Researcher: The target is the addiction module toxin RelE from an unclassified Verrucomicrobiota bacterium, possibly just one domain of it: MAYKIIFAPTAIARLEDIVRYIAADDPEAAKIFAMRLLERADLLSEFPELGTPYRKRKNVRRLRYDPYFIYYRVRREKASD

The starting design is a 72-residue minibinder: LKAVIAWLKSFDASKDAVKLGSSLRNKLIEDNKEAAKRRVFVLIVREGDGPALERDIKASEPFIAAYDAANQ

This is the structural model for those sequences.
């Protein structure tokens, strides 16, 4: 079963900043960066445990996308039990 | 998110470079509106770790809480 990928507002703002920074010199590189980052994050819809645990916060994982990490949290359906 | 990726592949970065960032922001905001019980929250994208990362992770908590409450 697939997970919905939801970007927190801080993540969206950060991505916009990175993209604007790259696009100032190389617009096509900025587009490629964004495409590849989103494709990497989209893997989490099928493989939510693909990243590694982030040791400073329980329930936070990070997925490498050099030179960045995608920090994320997995929320599954509430188990009533 | 696949729809955002497809849009991005068609975006003419050479013509509209100034708009790439804001257009991406708007597409992600719109994509977030689809409700789901199984969720991965992307909290932040950063190089390494440190105080700025911790601040950003903490800042995402109210959003996650509001999303969870709205999508019980």

How does it sit on the target?

Modeller: Every structure and binding outcome here is computed rather than measured. The binder threads a strand between two target strands, making backbone hydrogen bonds with the target's Lys4, Ile6 and Ala8 on one side and its Phe69, Tyr71, Arg73 and Arg75 on the other. The binder's first two helices lie mainly against target helices, while its third reaches target Tyr54, Arg57 and Ile6.

Researcher: Binder Asp49, in the loop after the strand, touches target Tyr54 and forms a salt bridge with target Lys56. Will the target be bound less tightly after D49S?

Modeller: No, about equally tightly, by prediction. Serine loses the salt bridge and only grazes target Tyr54 and Tyr71, suggesting that this charge pair adds little. The starting design remains the parent, meaning the best design so far, on which each mutant is built.

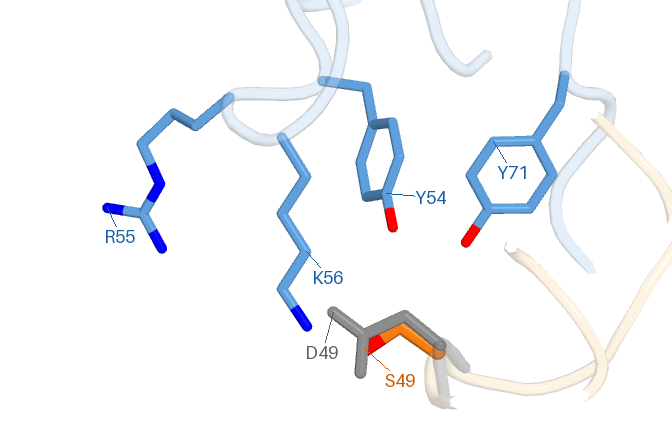
D49S is shown with the old side chain in gray, the new one in orange, and target Tyr54, Arg55, Lys56 and Tyr71 in blue. These views use one predicted model apiece and draw its polar contacts as dashes; some don't hold up in repeat predictions, and the text doesn't count them.

Researcher: Arg38 opens the binder's strand, lying against target Met1 and Tyr3 and pairing with the backbone of target Lys4. Which way does R38L shift affinity?

Modeller: Neither way; predicted affinity is about unchanged. Leucine keeps those contacts and adds target Arg76, while binder Lys37 gains a backbone bond to target Glu77. The arginine's charge seems dispensable, but the parent stays.

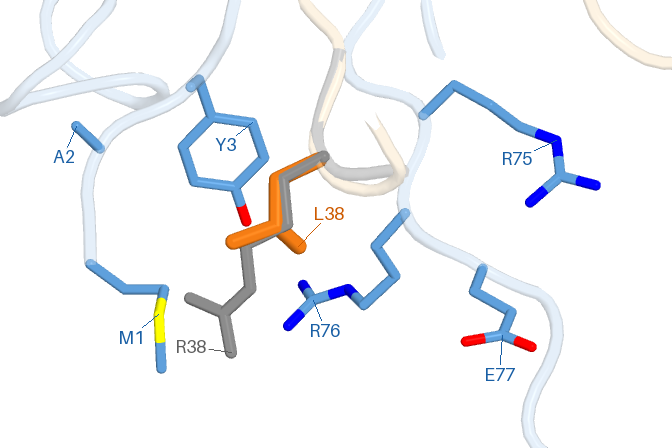
R38L is shown with target Met1, Tyr3, Arg76 and Glu77.

Researcher: Tyr67, in the binder's third helix, rests on target Ile6. What is the expected outcome of Y67V?

Modeller: Probably unchanged binding. The short valine hardly reaches Ile6, while binder Asp68 settles against target Arg75, which may offset the loss.

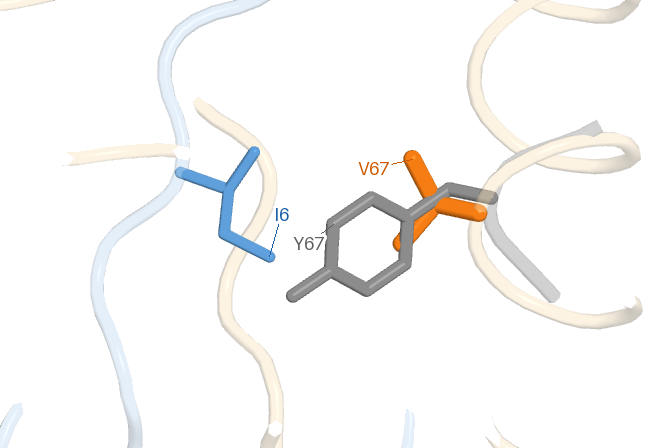
Y67V is shown beside target Ile6.

Researcher: Leu28, in the binder's second helix, meets target Phe7 and Ile12. What would you expect from L28V?

Modeller: Expect roughly unchanged binding. Valine retains both partners, and contact with target Leu15 passes from binder Val45 to binder Leu24. A smaller hydrophobic side chain appears sufficient.

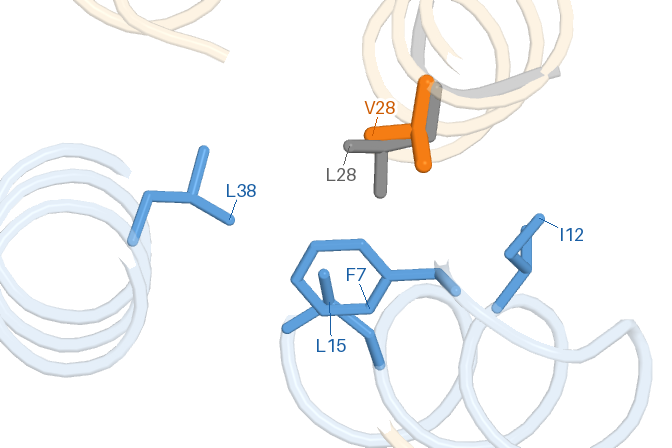
L28V is shown among target Phe7, Ile12, Leu15 and Leu38.

Researcher: Binder Val18, in the same helix, only brushes target Arg20. Is binding enhanced by V18L?

Modeller: No, it is predicted to be essentially unaltered. Leucine also just skims Arg20, so the position is probably too peripheral to matter much. Elsewhere, binder Asp49 loses its contact with target Tyr54.

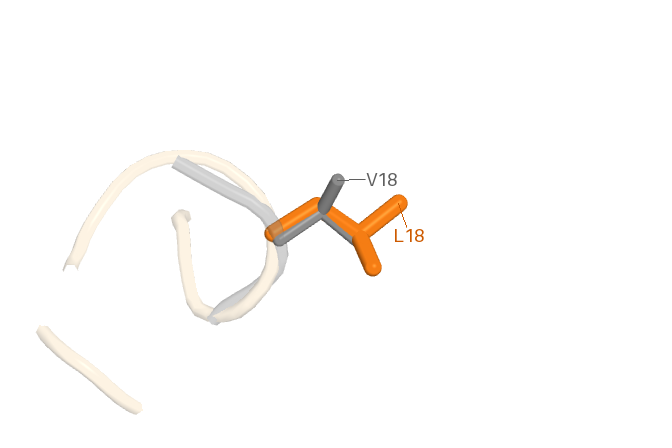
V18L is shown with no target residue close enough to be drawn.

Researcher: Val40, in the binder's strand, sits among target Tyr3, Ile5, Leu44 and Tyr72, with backbone bonds to target Lys4 and Ile6. What is the predicted consequence of V40I?

Modeller: None. Isoleucine keeps all of that and also reaches target Pro48 and Val74, while binder Arg38 gains a hydrogen bond to the backbone of target Met1. The pocket apparently accepts an extra methyl group without rewarding it.

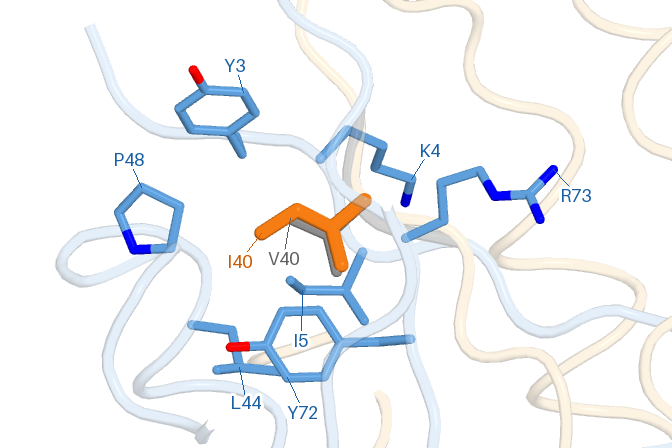
V40I is shown among target Tyr3, Ile5, Leu44, Pro48 and Tyr72.

Researcher: Leu8, in the binder's first helix, leans on target Ala34 and Met35. Will the target be held less tightly after L8V?

Modeller: No, about as tightly in the model. Valine touches the same pair, so leucine's extra length seems unnecessary.

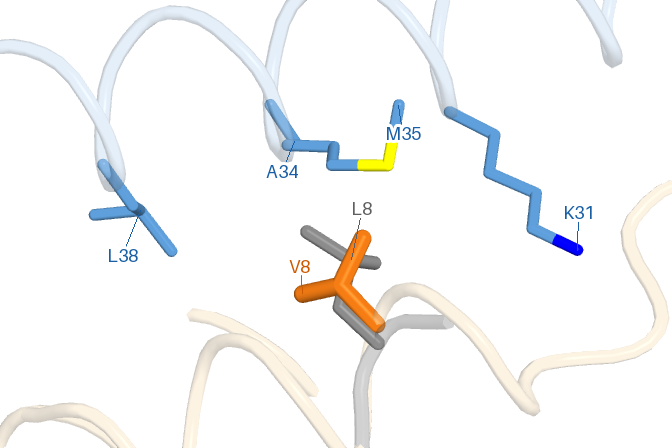
L8V is shown with target Lys31, Ala34, Met35 and Leu38.

Researcher: Phe11, in a binder loop, hydrogen-bonds through its backbone to target Lys31. In which direction does F11Y move affinity?

Modeller: Neither; it is predicted to stay about level. Tyrosine preserves that bond, as one might expect for a contact that does not involve the ring.

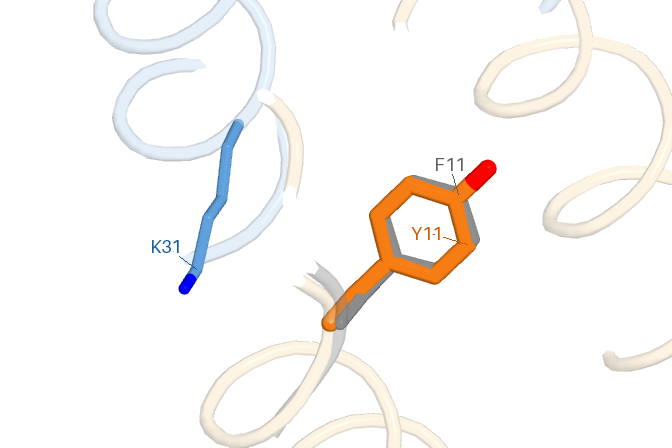
F11Y is shown beside target Lys31.

Researcher: Ile5 of the binder's first helix lies against target Leu38 and Glu39. What outcome is expected for I5V?

Modeller: Probably unchanged binding. Valine still meets both residues, suggesting that the missing methyl group contributes little.

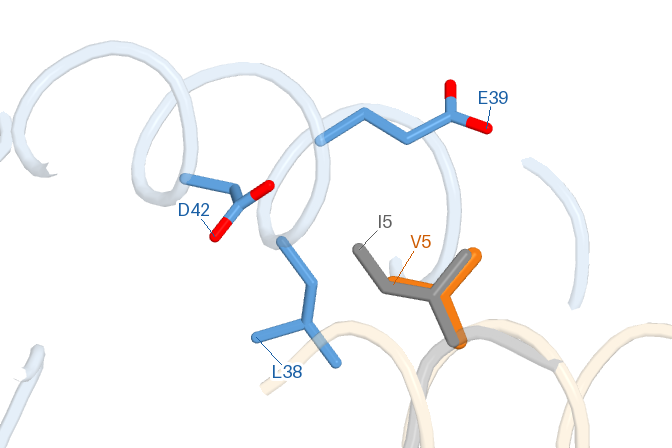
I5V is shown with target Leu38, Glu39 and Asp42.

Researcher: Binder Lys9, on that helix, forms a salt bridge with target Glu39, touches target Met35 and makes a backbone hydrogen bond to target Lys31. What would you expect with K9F?

Modeller: Expect much the same binding. Phenylalanine gives up the salt bridge but keeps the other contacts. Its ring may stand in for the hydrocarbon stem of lysine against the methionine.

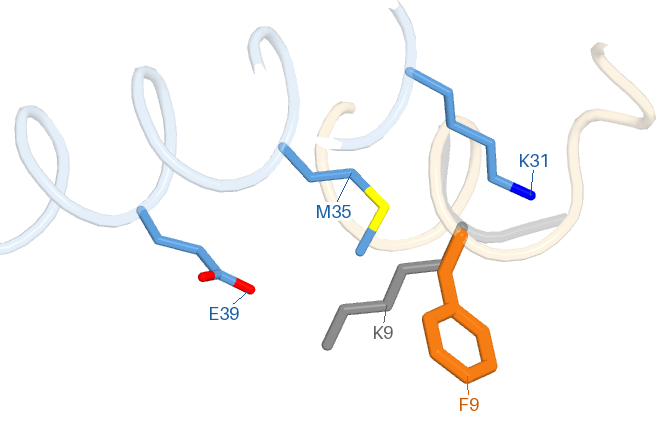
K9F is shown with target Lys31, Met35 and Glu39.

Researcher: Arg25, in the binder's second helix, contacts target Ile12 and forms a salt bridge with target Glu16, close to the target's positive Arg20. Does R25K enhance binding?

Modeller: No, modelled binding is essentially unaltered. Lysine keeps both partners and no longer sits close to Arg20. Either positive residue seems to serve, and any repulsion was probably mild.

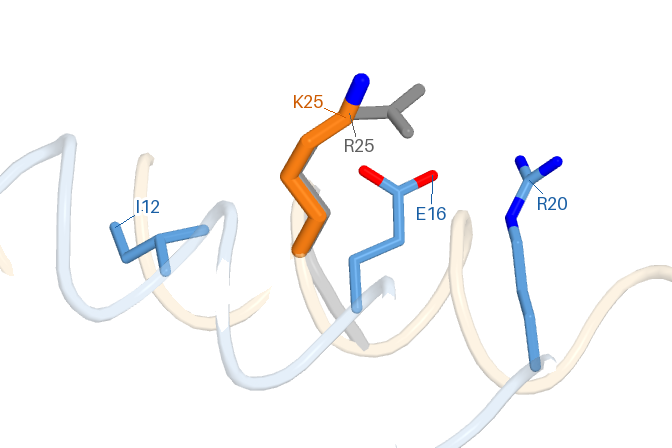
R25K is shown with target Ile12, Glu16 and Arg20.

Researcher: Binder Glu34, in the loop before the strand, pairs its charge with target Lys4. Give me a verdict on the predicted effect of E34G.

Modeller: None. Glycine scarcely meets Lys4, and binder Asp31 also loses its salt bridge to it. The backbone of binder Lys33 picks up a hydrogen bond to that lysine, perhaps compensating.

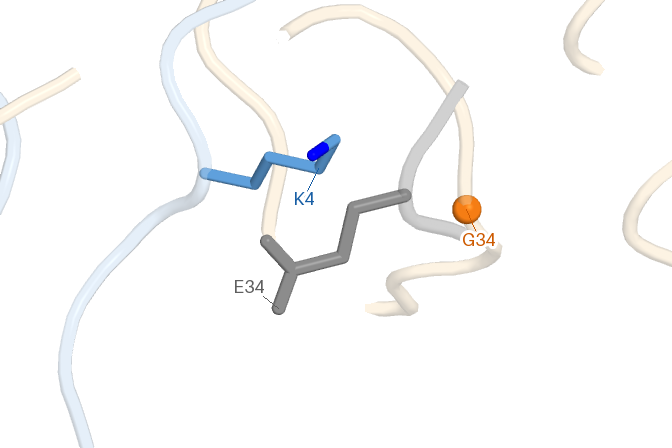
E34G is shown beside target Lys4.

Researcher: Lys2, in the binder's first helix, lies against target Asp42 in a salt bridge. Will K2Q loosen the hold on the target?

Modeller: No, the predicted hold is about equally tight. Glutamine hydrogen-bonds to Asp42 instead, so a neutral polar partner appears adequate.

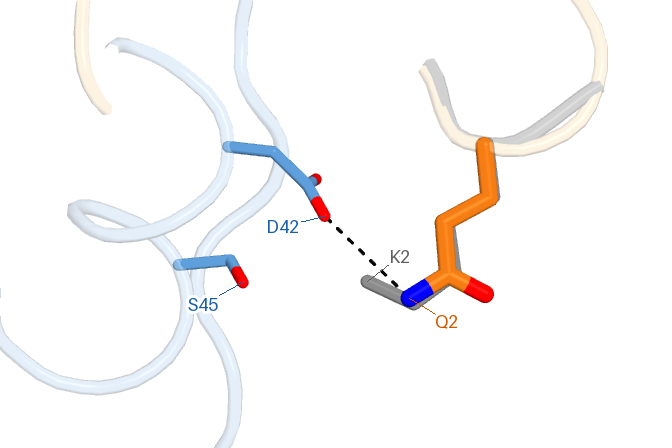
K2Q is shown with target Asp42 and Ser45.

Researcher: The parent still has binder Tyr67 resting on target Ile6. Which way does Y67L shift affinity?

Modeller: Downward; affinity is predicted to drop, and the tyrosine stays. Leucine still contacts Ile6, whereas valine hardly does and is tolerated. The contacts therefore don't explain the decline, and neither does loss of the ring alone.

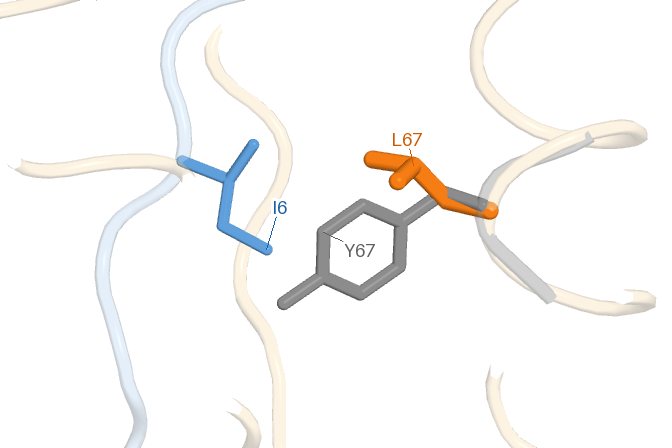
Y67L is shown beside target Ile6.

Researcher: Phe41, in the binder's strand, touches target Ile6 and Arg75 and pairs with the backbone of target Arg73. What is the expected outcome of F41Y?

Modeller: Probably improved binding, and this mutant becomes the parent. Tyrosine keeps Ile6 and the backbone pairing but loses the Arg75 contact, while binder Arg39 shifts from target Ile6 to target Lys4. A hydroxyl may suit these partly polar surroundings, though no new hydrogen bond appears to account for the gain.

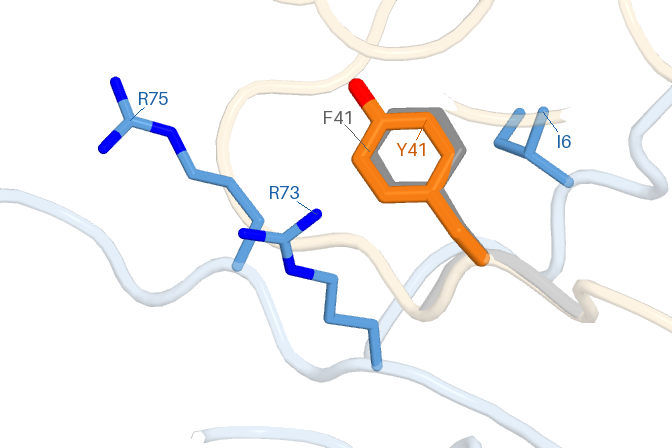
F41Y is shown with target Ile6, Arg73 and Arg75.

Researcher: In this new parent, binder Leu8 still meets target Ala34 and Met35. What is the predicted consequence of L8A?

Modeller: None. Alanine retains only Met35. Binder Ala13 loses contact with target Glu28, but binder Asp12 also escapes that residue's like charge, so small losses and gains may cancel. The parent keeps its leucine.

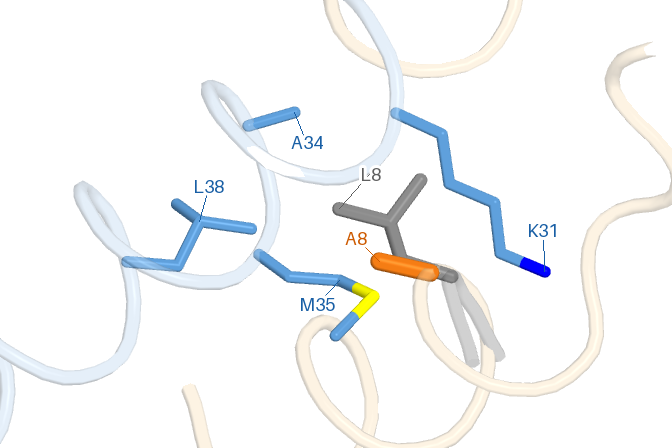
L8A is shown with target Lys31, Ala34, Met35 and Leu38.

Researcher: Leu53, in the binder's third helix, nestles against target Tyr54 and Tyr71. Is binding enhanced by L53I?

Modeller: No, the prediction is essentially unaltered. Isoleucine meets both rings, which seem indifferent to where the side chain branches. Binder Asp12 again moves clear of target Glu28, without evident benefit.

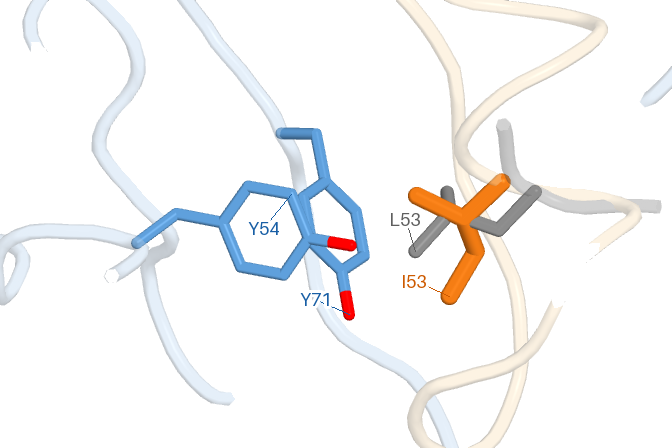
L53I is shown with target Tyr54 and Tyr71.

Researcher: Leu43, in the binder's strand, contacts target Val60, Tyr71, Tyr72 and Arg73, and its backbone bonds to target Thr10 and Tyr71. What would you expect from L43W?

Modeller: Expect stronger binding, probably. This mutant, which also carries F41Y, becomes the parent. Tryptophan holds on to target Tyr71 through Arg73 and gains target Ala8, giving up Val60 and the Thr10 bond. Its broad ring may bridge the two target strands better.

Other contacts move too, so that reason is tentative. Binder Leu24, Glu34 and Arg39 gain contact with target Leu15, Lys4 and Ile6, respectively, while binder Leu1, Asn32 and Val40 lose target Ala41, Ile6 and Leu44.

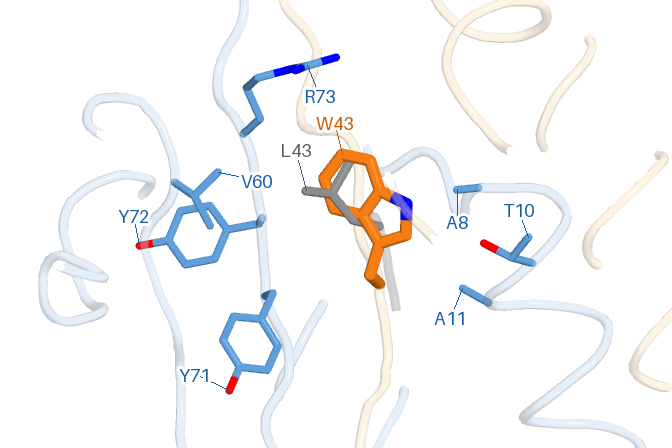
L43W is shown among target Ala8, Thr10, Val60, Tyr71, Tyr72 and Arg73.

Researcher: In that parent, Glu61 of the binder's third helix forms a salt bridge with target Arg73. Will the target be bound less tightly after E61G?

Modeller: No, about equally tightly, as computed. Glycine has no consistent contact with the target, suggesting another dispensable salt bridge. The mutation is not carried forward.

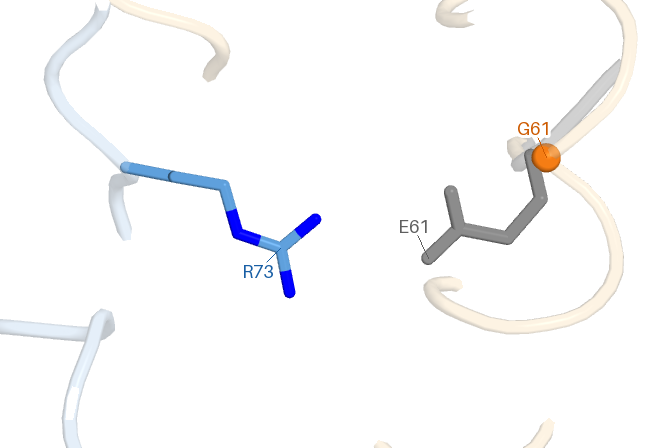
E61G is shown with target Arg73.

Researcher: Which design is best overall?

Modeller: The one carrying F41Y and L43W: LKAVIAWLKSFDASKDAVKLGSSLRNKLIEDNKEAAKRRVYVWIVREGDGPALERDIKASEPFIAAYDAANQ

It is predicted to bind far better than the starting design, and its interface is modelled with confidence. The far end of its strand also sits differently. Binder Ile44 now meets target Leu15, Leu37 and Tyr68, originally the partners of binder Val45, which instead pairs with the backbone of target Phe69.

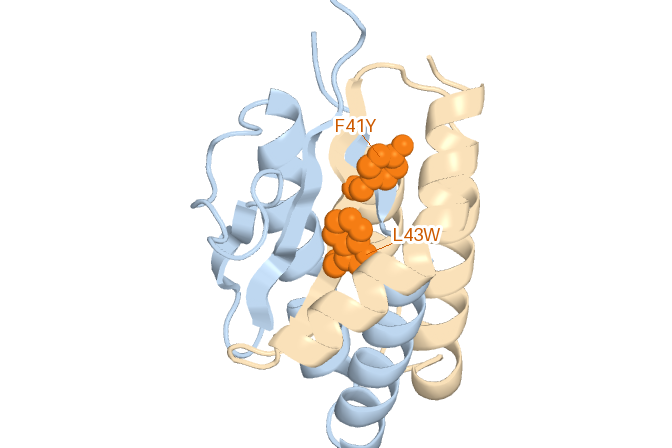
The whole final complex is shown with the target in pale blue, the binder in pale orange, and the F41Y and L43W side chains as orange spheres.

Researcher: So what does this target want from a binder?

Modeller: The predictions favor a binder strand, from about position 38 to 45, whose backbone pairs with target strands on both sides. Both gains lie there: tyrosine at 41, beside target Ile6, and tryptophan at 43, spanning target Ala8 and Tyr71 through Arg73. The tryptophan is assessed only with that tyrosine present. Binder position 40 takes valine or isoleucine about equally well.

Around the strand, binder positions 5, 8, 28 and 53 supply hydrophobic contact and tolerate the smaller or differently branched side chains tried. Position 25 pairs with target Glu16 as either arginine or lysine. The salt bridges from binder positions 2, 9, 34, 49 and 61 each appear dispensable, though that says nothing about removing them together.

The predictions argue against leucine at binder position 67, where tyrosine or valine fares better. They also caution against judging a mutation by added contacts alone, since R38L and V40I both touch more of the target without improving predicted binding.